Mutations in a nanobody designed against bactoprenol glucosyltransferase

A tryptophan, followed along its helix by a phenylalanine and a tyrosine, was the most distinctive residue of the site examined on bacterial bactoprenol glucosyltransferase. The site also took in other helices, loops and a strand. All structures and binding effects described here were computed, and none of the nanobodies was made or assayed.

Target sequence: MKISLIVPVYNEEEAIPLFYSAVRGYAVLEQYDVEIVFINDGSRDRTESVLAEIESDDPLVKNLSFTRNFGKEPALFAGLEAATGDAIIPIDVDLQDPIEVIPALIEQWLIGAEIVLAKRIDRSSDGHIKRKTAEWFYKLHNKISSPKIESNVGDFRLMSRNVVENIKQL

Starting nanobody sequence: QVQLVESGGGLVQPGGSLRLSCAASGFTISENFMNWYRQVPGQGLEWVTSIDPEGDLYYADSVKGRFTVSRDNPKSTVSLQMNSLKPEDTGVYYCMALILGELTTIHWGQGTQVTVSS

Predicted starting complex, target first:
């Protein structure tokens, strides 16, 4: 089975090699075919040449380049269109989202989850927290029913291929 | 393993009623959000109704006053009573579980067809 990481980048010539080495050096991920789709959002530094070197040496790396900076959301959508994995994970190149969480996302997907959020949602009886949870739920419902691309693709999460295909049709 | 199985769909005349059921296994329904969605052919998914862990009920404006969601915690089932059905209620109805935990996960059933036609 194939997992696609969607990685938007802008002027990240130093972070890309660190991210790439972290992913390929993490032995737990070796049990999967991990596709990495970099989206170069119009970088001005050596990002393009760094990505080209990685792509030439790794057949599971794709590089999409924009002619100018369009922003994170258009970049993520382009990555969703190019990804071929059975499950898709948007992730930032700067390793603020720990790659060690990725196996847990995959395990939940393998037992039937269509979306796995990388954070816990508290179920507090506190009225303020309960109201915040309800507001989050309505936002999620709106995303699922008629999702705007900007809201659905920016967070560290796993999405099944089925979910991604529904997003692309909007 | 989480499973959701919908039943109770069928063909009904406008103004009629149907009761949908969702049999859930592999988790505790009373601790999680249980939801109904529907898909009209050629359109996206539409949220219909939810019941939260505290038992609070939520309805889309298009179904308020006509649809009632309920759950039976000992039987691990969620039901959707649909009254005063209209042709625009036609679609595939899906049960969805939003399961709370260290990770939050979303699971879908296979759906049951509801057709409202004269």
């Amino acid at each position: 089975m194939k997992i696609s990481l969607i990685v938007p980048v802008y002027n990240e010539e130093e972070a890309i090699p660190l991210f790439y080495s972290a992913v390929r050096g993490y032995a737990v991920l070796e049990q999967y075919d991990v596709e990495i789709v970099f989206i170069n959002d119009g970088s001005r530094d050596r990002t393009e040449s760094v990505l080209a070197e990685i792509e030439s040496d790794d057949p599971l790396v794709k590089n999409l380049s924009f002619t100018r900076n369009f922003g994170k959301e258009p970049a993520l959508f382009a990555g969703l269109e190019a990804a071929t994995g059975d499950a898709i994970i948007p992730i930032d190149v700067d390793l603020q989202d720990p790659i060690e969480v990725i196996p847990a996302l995959i395990e939940q997907w393998l037992i039937g989850a269509e979306i796995v959020l990388a954070k816990r949602i508290d179920r507090s009886s506190d009225g303020h927290i309960k109201r915040k949870t309800a507001e989050w739920f309505y936002k999620l419902h709106n995303k699922i029913s008629s999702p705007k691309i900007e809201s659905n693709v920016g967070d560290f999460r796993l999405m099944s291929r089925n979910v991604v295909e529904n997003i692309k049709q909007l | 393993q989480v499973q959701l199985v919908e039943s109770g769909g069928g063909l009904v005349q406008p103004g009629g009623s149907l009761r949908l059921s969702c049999a859930a296994s592999g988790f505790t329904i009373s601790e999680n959000f249980m939801n109904w969605y529907r898909q009209v052919p050629g359109q996206g998914l539409e949220w219909v109704t939810s019941i939260d862990p505290e038992g609070d009920l939520y309805y889309a404006d298009s179904v308020k006053g006509r649809f009632t969601v309920s759950r039976d915690n000992p039987k691990s089932t969620v039901s959707l009573q649909m009254n005063s059905l209209k042709p625009e209620d036609t679609g595939v109805y899906y049960c969805m579980a939003l399961i709370l935990g260290e990770l939050t996960t979303i699971h879908w059933g296979q759906g049951t067809q509801v057709t409202v036609s004269s």

Residues were numbered sequentially along each chain, not by an antibody convention. Every mutation was made in the nanobody, and each variant was built on and compared with the current lead, initially the starting design.

1. Here G101->Y, in CDR3, lowered predicted binding. It replaced a flexible glycine with a bulky aromatic residue. Neither the starting design nor the variant could be placed reliably on the target, so no contact could explain the difference. The mutation was dropped.

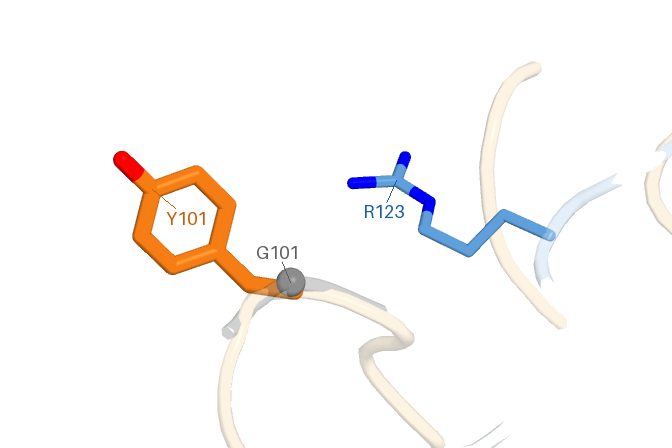
G101->Y is shown near target R123, with the old side chain gray, the new one orange and target residues blue. Each close-up shows one of several predicted models, with close polar atoms joined by dashes; some don't hold up in repeat predictions, and the text doesn't count them.

2. The variant combining S50->E in CDR2 with T105->V in CDR3 was expected to bind more weakly than the current lead. The first mutation added a negative charge, and the second exchanged a hydroxyl for a methyl group. The binding mode remained uncertain and the two effects could not be separated. Neither mutation was kept.

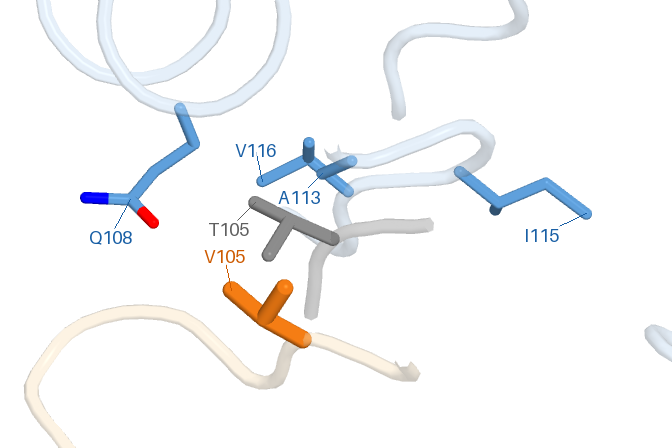
T105->V is shown with target Q108, A113, I115 and V116.

3. Carrying P53->W in CDR2 and T105->F in CDR3, the nanobody was predicted to be a weaker binder than the current lead. Both mutations added large rings, but no dependable complex emerged to show which mattered. Both were discarded.

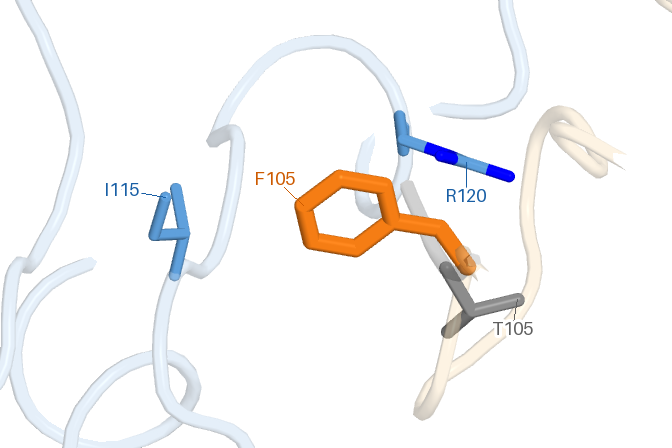
T105->F is shown with target I115 and R120, with the old binder laid onto the new pose.

4. Together, L100->F and L103->G lowered predicted binding. Within CDR3, one leucine became aromatic and the other lost its side chain. The nanobody's position on the target was still unresolved, leaving the result unexplained, and both leucines were retained.

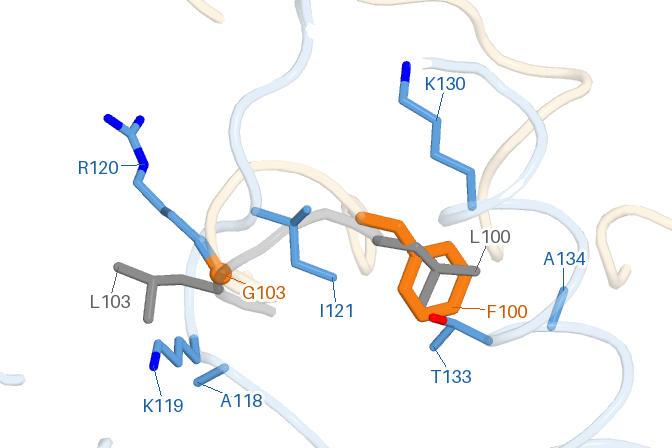
L103->G and L100->F are shown with target A118 to I121, K130, T133 and A134, with the old binder laid onto the new pose.

5. The G101->P variant was expected to bind less tightly than the current lead. Proline and tyrosine had now both fared worse than glycine, perhaps because CDR3 needed backbone freedom here, although there was no trustworthy structure to support that inference. Glycine stayed.

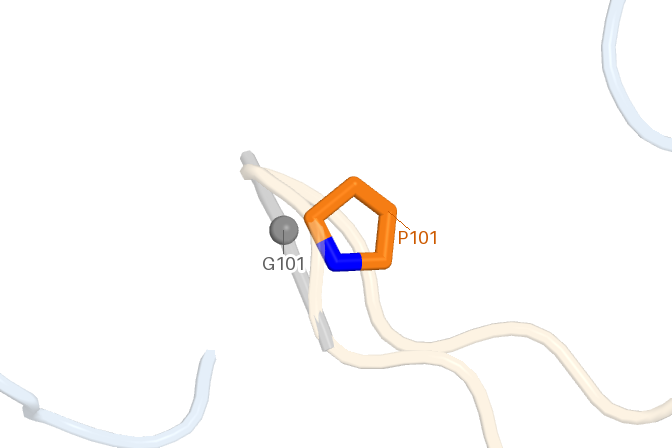
G101->P is shown, with no target residue close enough to be drawn.

6. With F33->Y in CDR1 and Y58->W in CDR2, the nanobody was predicted to be a stronger binder than the current lead. A well-defined complex appeared for the first time. Nanobody Y33 lay against target F137, while nanobody W58 met both A134 and F137 on the same target helix. Aromatic rings suit such a nonpolar surface, and the broader tryptophan may have covered it more fully, but neither mutation could be credited alone. This variant became the current lead.

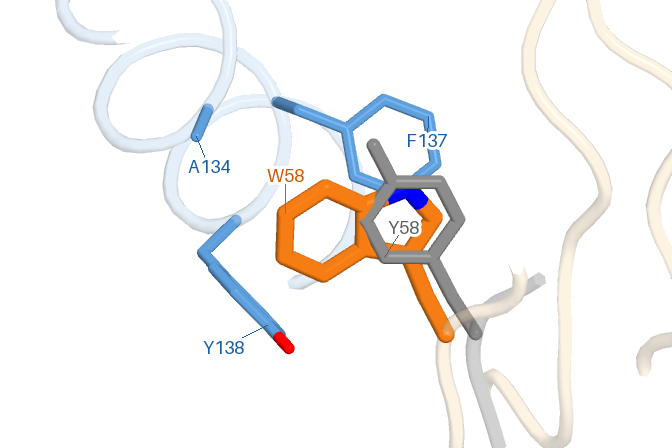
Y58->W is shown with target A134, F137 and Y138.

7. Here E54->Q in CDR2 and T104->W in CDR3 sharply lowered predicted binding. In the current lead, nanobody E54 formed a salt bridge with target R123. Nanobody T104 paired its backbone with target L117, rested against target L117 and I121, and hydrogen-bonded to the backbone of target K119 and I121. The variant gave up both the charge and the small hydroxyl-bearing side chain, and could no longer be placed with confidence. Either change might have been responsible, and both were rejected.

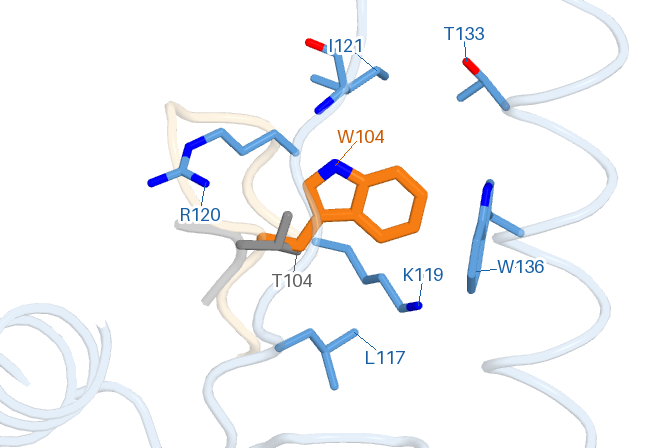
T104->W is shown with target L117, K119, R120, I121, T133 and W136.

8. The T105->S variant was expected to bind more tightly than the current lead. The CDR3 threonine had touched target Q108, A113 and V116. Serine gave up the A113 contact, kept the others and gained a hydrogen bond to target Q108. Elsewhere, nanobody V2 and T104 formed new backbone hydrogen bonds with target I111 and K119, respectively, and nanobody L45 reached target S145. Removing a methyl group may have let the loop settle with its hydroxyl better aligned. The mutation was carried forward.

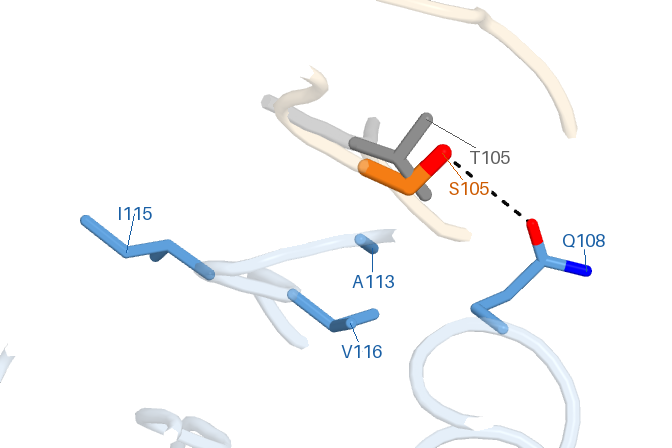
T105->S is shown with target Q108, A113, I115 and V116.

9. Carrying L100->Y, the nanobody was predicted to be a far weaker binder than the current lead. The CDR3 leucine had rested against target R120 and I121, whereas the tyrosine variant had no reliable binding mode. A rigid ring may have fitted poorly where a branched aliphatic side chain had sat. Leucine was retained.

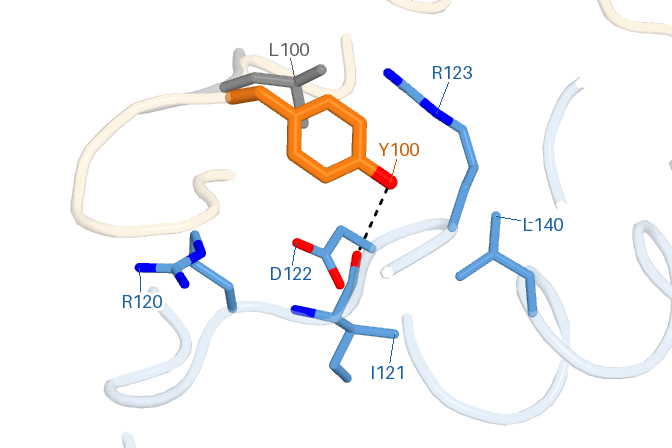
L100->Y is shown with target R120, I121, D122, R123 and L140.

10. Here T104->L greatly lowered predicted binding. Leucine preserved the backbone pairing with target L117 and the nonpolar contacts with target L117 and I121. However, all hydrogen bonding from this position to target K119 and I121 disappeared, and nanobody L45 lost touch with target S145. Leucine has no hydroxyl to offer the target backbone, which suggested that threonine's polarity mattered more than added hydrophobic bulk. The same reasoning fitted the tryptophan of variant 7. The mutation was dropped.

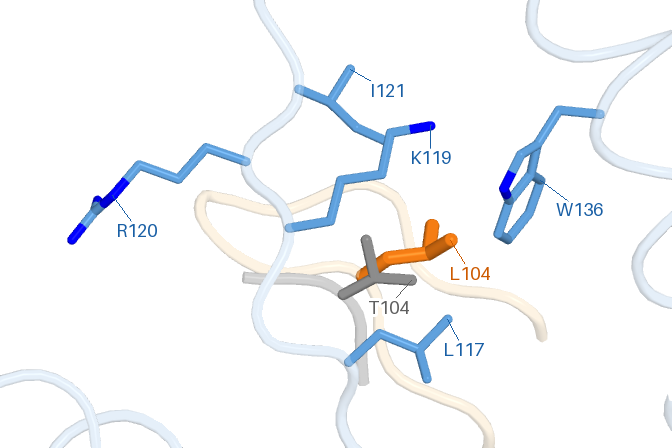
T104->L is shown with target L117, K119, R120, I121 and W136.

11. The L103->V variant was expected to bind about as tightly as the current lead. The CDR3 leucine had contacted a hydrophobic patch made of target A104, L105, V116 and A118. The shorter valine reached all of these except A118, so that contact appeared dispensable. With no clear gain, the current lead stayed unchanged.

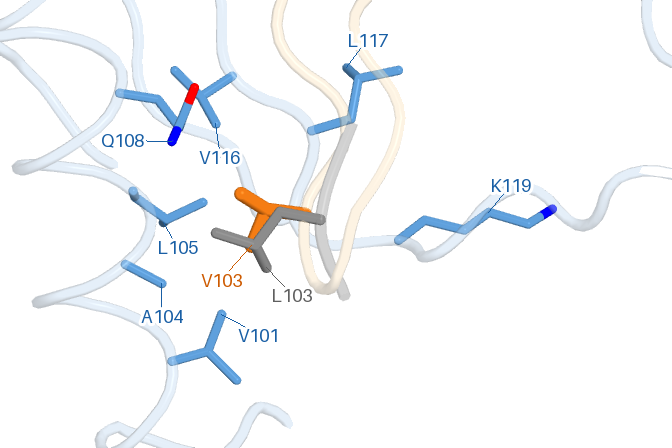
L103->V is shown with target V101, A104, L105, Q108, V116, L117 and K119.

12. With L100->F alone, the nanobody was predicted to be a much weaker binder than the current lead. The leucine's contacts with target R120 and I121 gave way to an uncertain complex, as in variant 9. Because phenylalanine lacks tyrosine's hydroxyl, the size or shape of the ring was the likelier problem in both cases. Leucine again stayed.

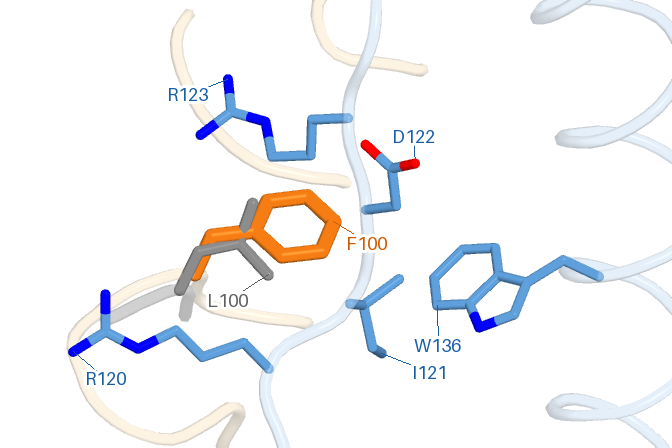
L100->F is shown with target R120, I121, D122, R123 and W136.

13. Here M96->L, at the base of CDR3, greatly raised predicted binding. Methionine had lain against target I144, which leucine only grazed. Nanobody framework residue W108 gained contacts with target I115 and V163. Meanwhile, nanobody N35, L45 and S105 lost nonpolar contact with target H141, S145 and V116, respectively. The contacts at position 96 did not explain the gain, though the more compact leucine may have allowed W108 to settle onto a hydrophobic surface. This variant became the current lead.

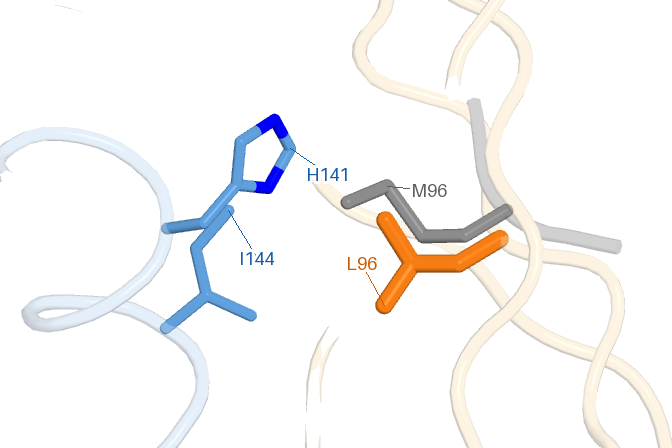
M96->L is shown with target H141 and I144.

14. The E54->D variant was expected to bind about as well as the current lead. The CDR2 glutamate, by now paired with target K132, formed a salt bridge that the shorter aspartate lost, merely brushing target K130 instead. Nanobody E102 gained a salt bridge with target R120, and nanobody L96 took over from L98 against target I144. These shifts may have offset the loss, or the original bridge may have contributed little. The mutation was not kept.

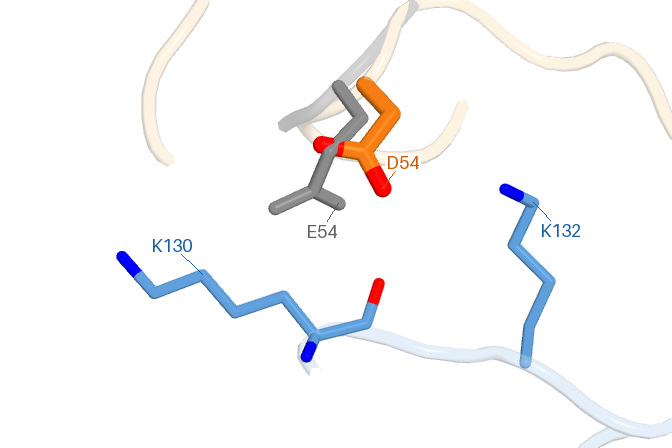
E54->D is shown with target K130 and K132.

15. Carrying D52->E in CDR2 and S105->R in CDR3, the nanobody was predicted to be a weaker binder than the current lead. The aspartate had formed a salt bridge with target K132, but the longer glutamate made only glancing contact with target T133 and F137. Arginine still touched target Q108 but lacked serine's hydrogen bond. Nanobody E54 also lost its bridge to target K132, and nanobody Q1 and V2 lost contacts with target I111. A new salt bridge from nanobody E102 to target R120 apparently did not compensate. The two mutations could not be judged separately, and both were discarded.

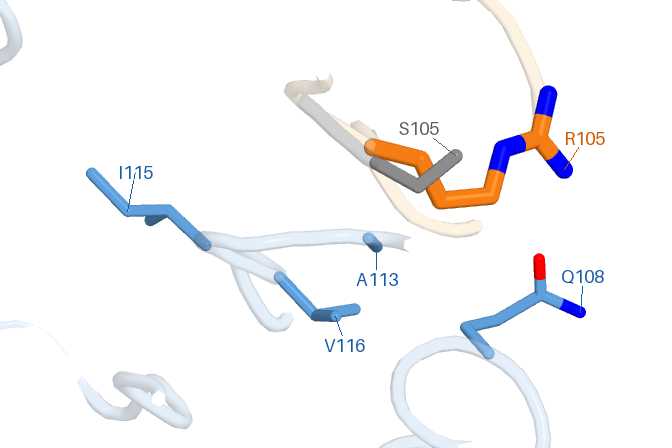
S105->R is shown with target Q108, A113, I115 and V116.

The best design overall was variant 13, which carried F33->Y, Y58->W, M96->L and T105->S. It had a confidently modelled interface and was predicted to bind far better than the starting design.

Final nanobody sequence: QVQLVESGGGLVQPGGSLRLSCAASGFTISENYMNWYRQVPGQGLEWVTSIDPEGDLWYADSVKGRFTVSRDNPKSTVSLQMNSLKPEDTGVYYCLALILGELTSIHWGQGTQVTVSS

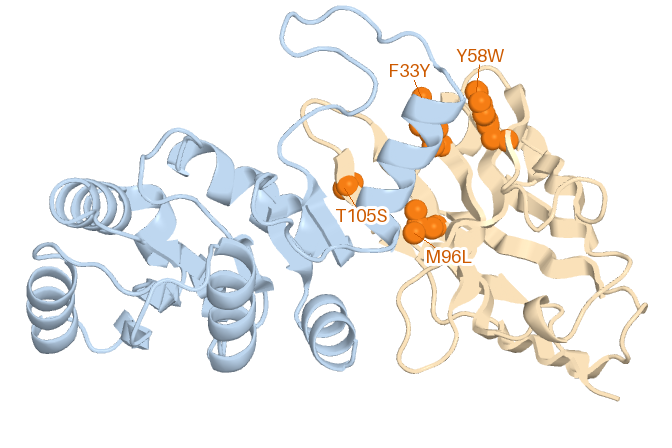
The whole final complex is shown with the target pale blue, the binder pale orange and the side chains that differ from the start as orange spheres.

The predictions favored aromatic cover for the target helix bearing F137. Nanobody Y33, W47 and W58 surrounded that residue, with Y33 also reaching target W136, while nanobody Y37 and S50 hydrogen-bonded to target H141. At the edge, acidic nanobody D52 and E54 paired with target K132, although aspartate was tolerated at position 54.

They also favored a CDR3 that ran along the target strand, with nanobody T104 and I106 making backbone hydrogen bonds and the adjoining W108 covering target I115 and V163. The preferred nanobody side chains were compact: leucine at 96 and 100, leucine or valine at 103, threonine at 104 for the backbone of target K119 and I121, and serine at 105 for target Q108. The clearest changes to avoid were an aromatic ring at 100 and a larger side chain without a hydroxyl at 104. Weaker evidence argued against replacing nanobody G101 or placing bulky residues at 105.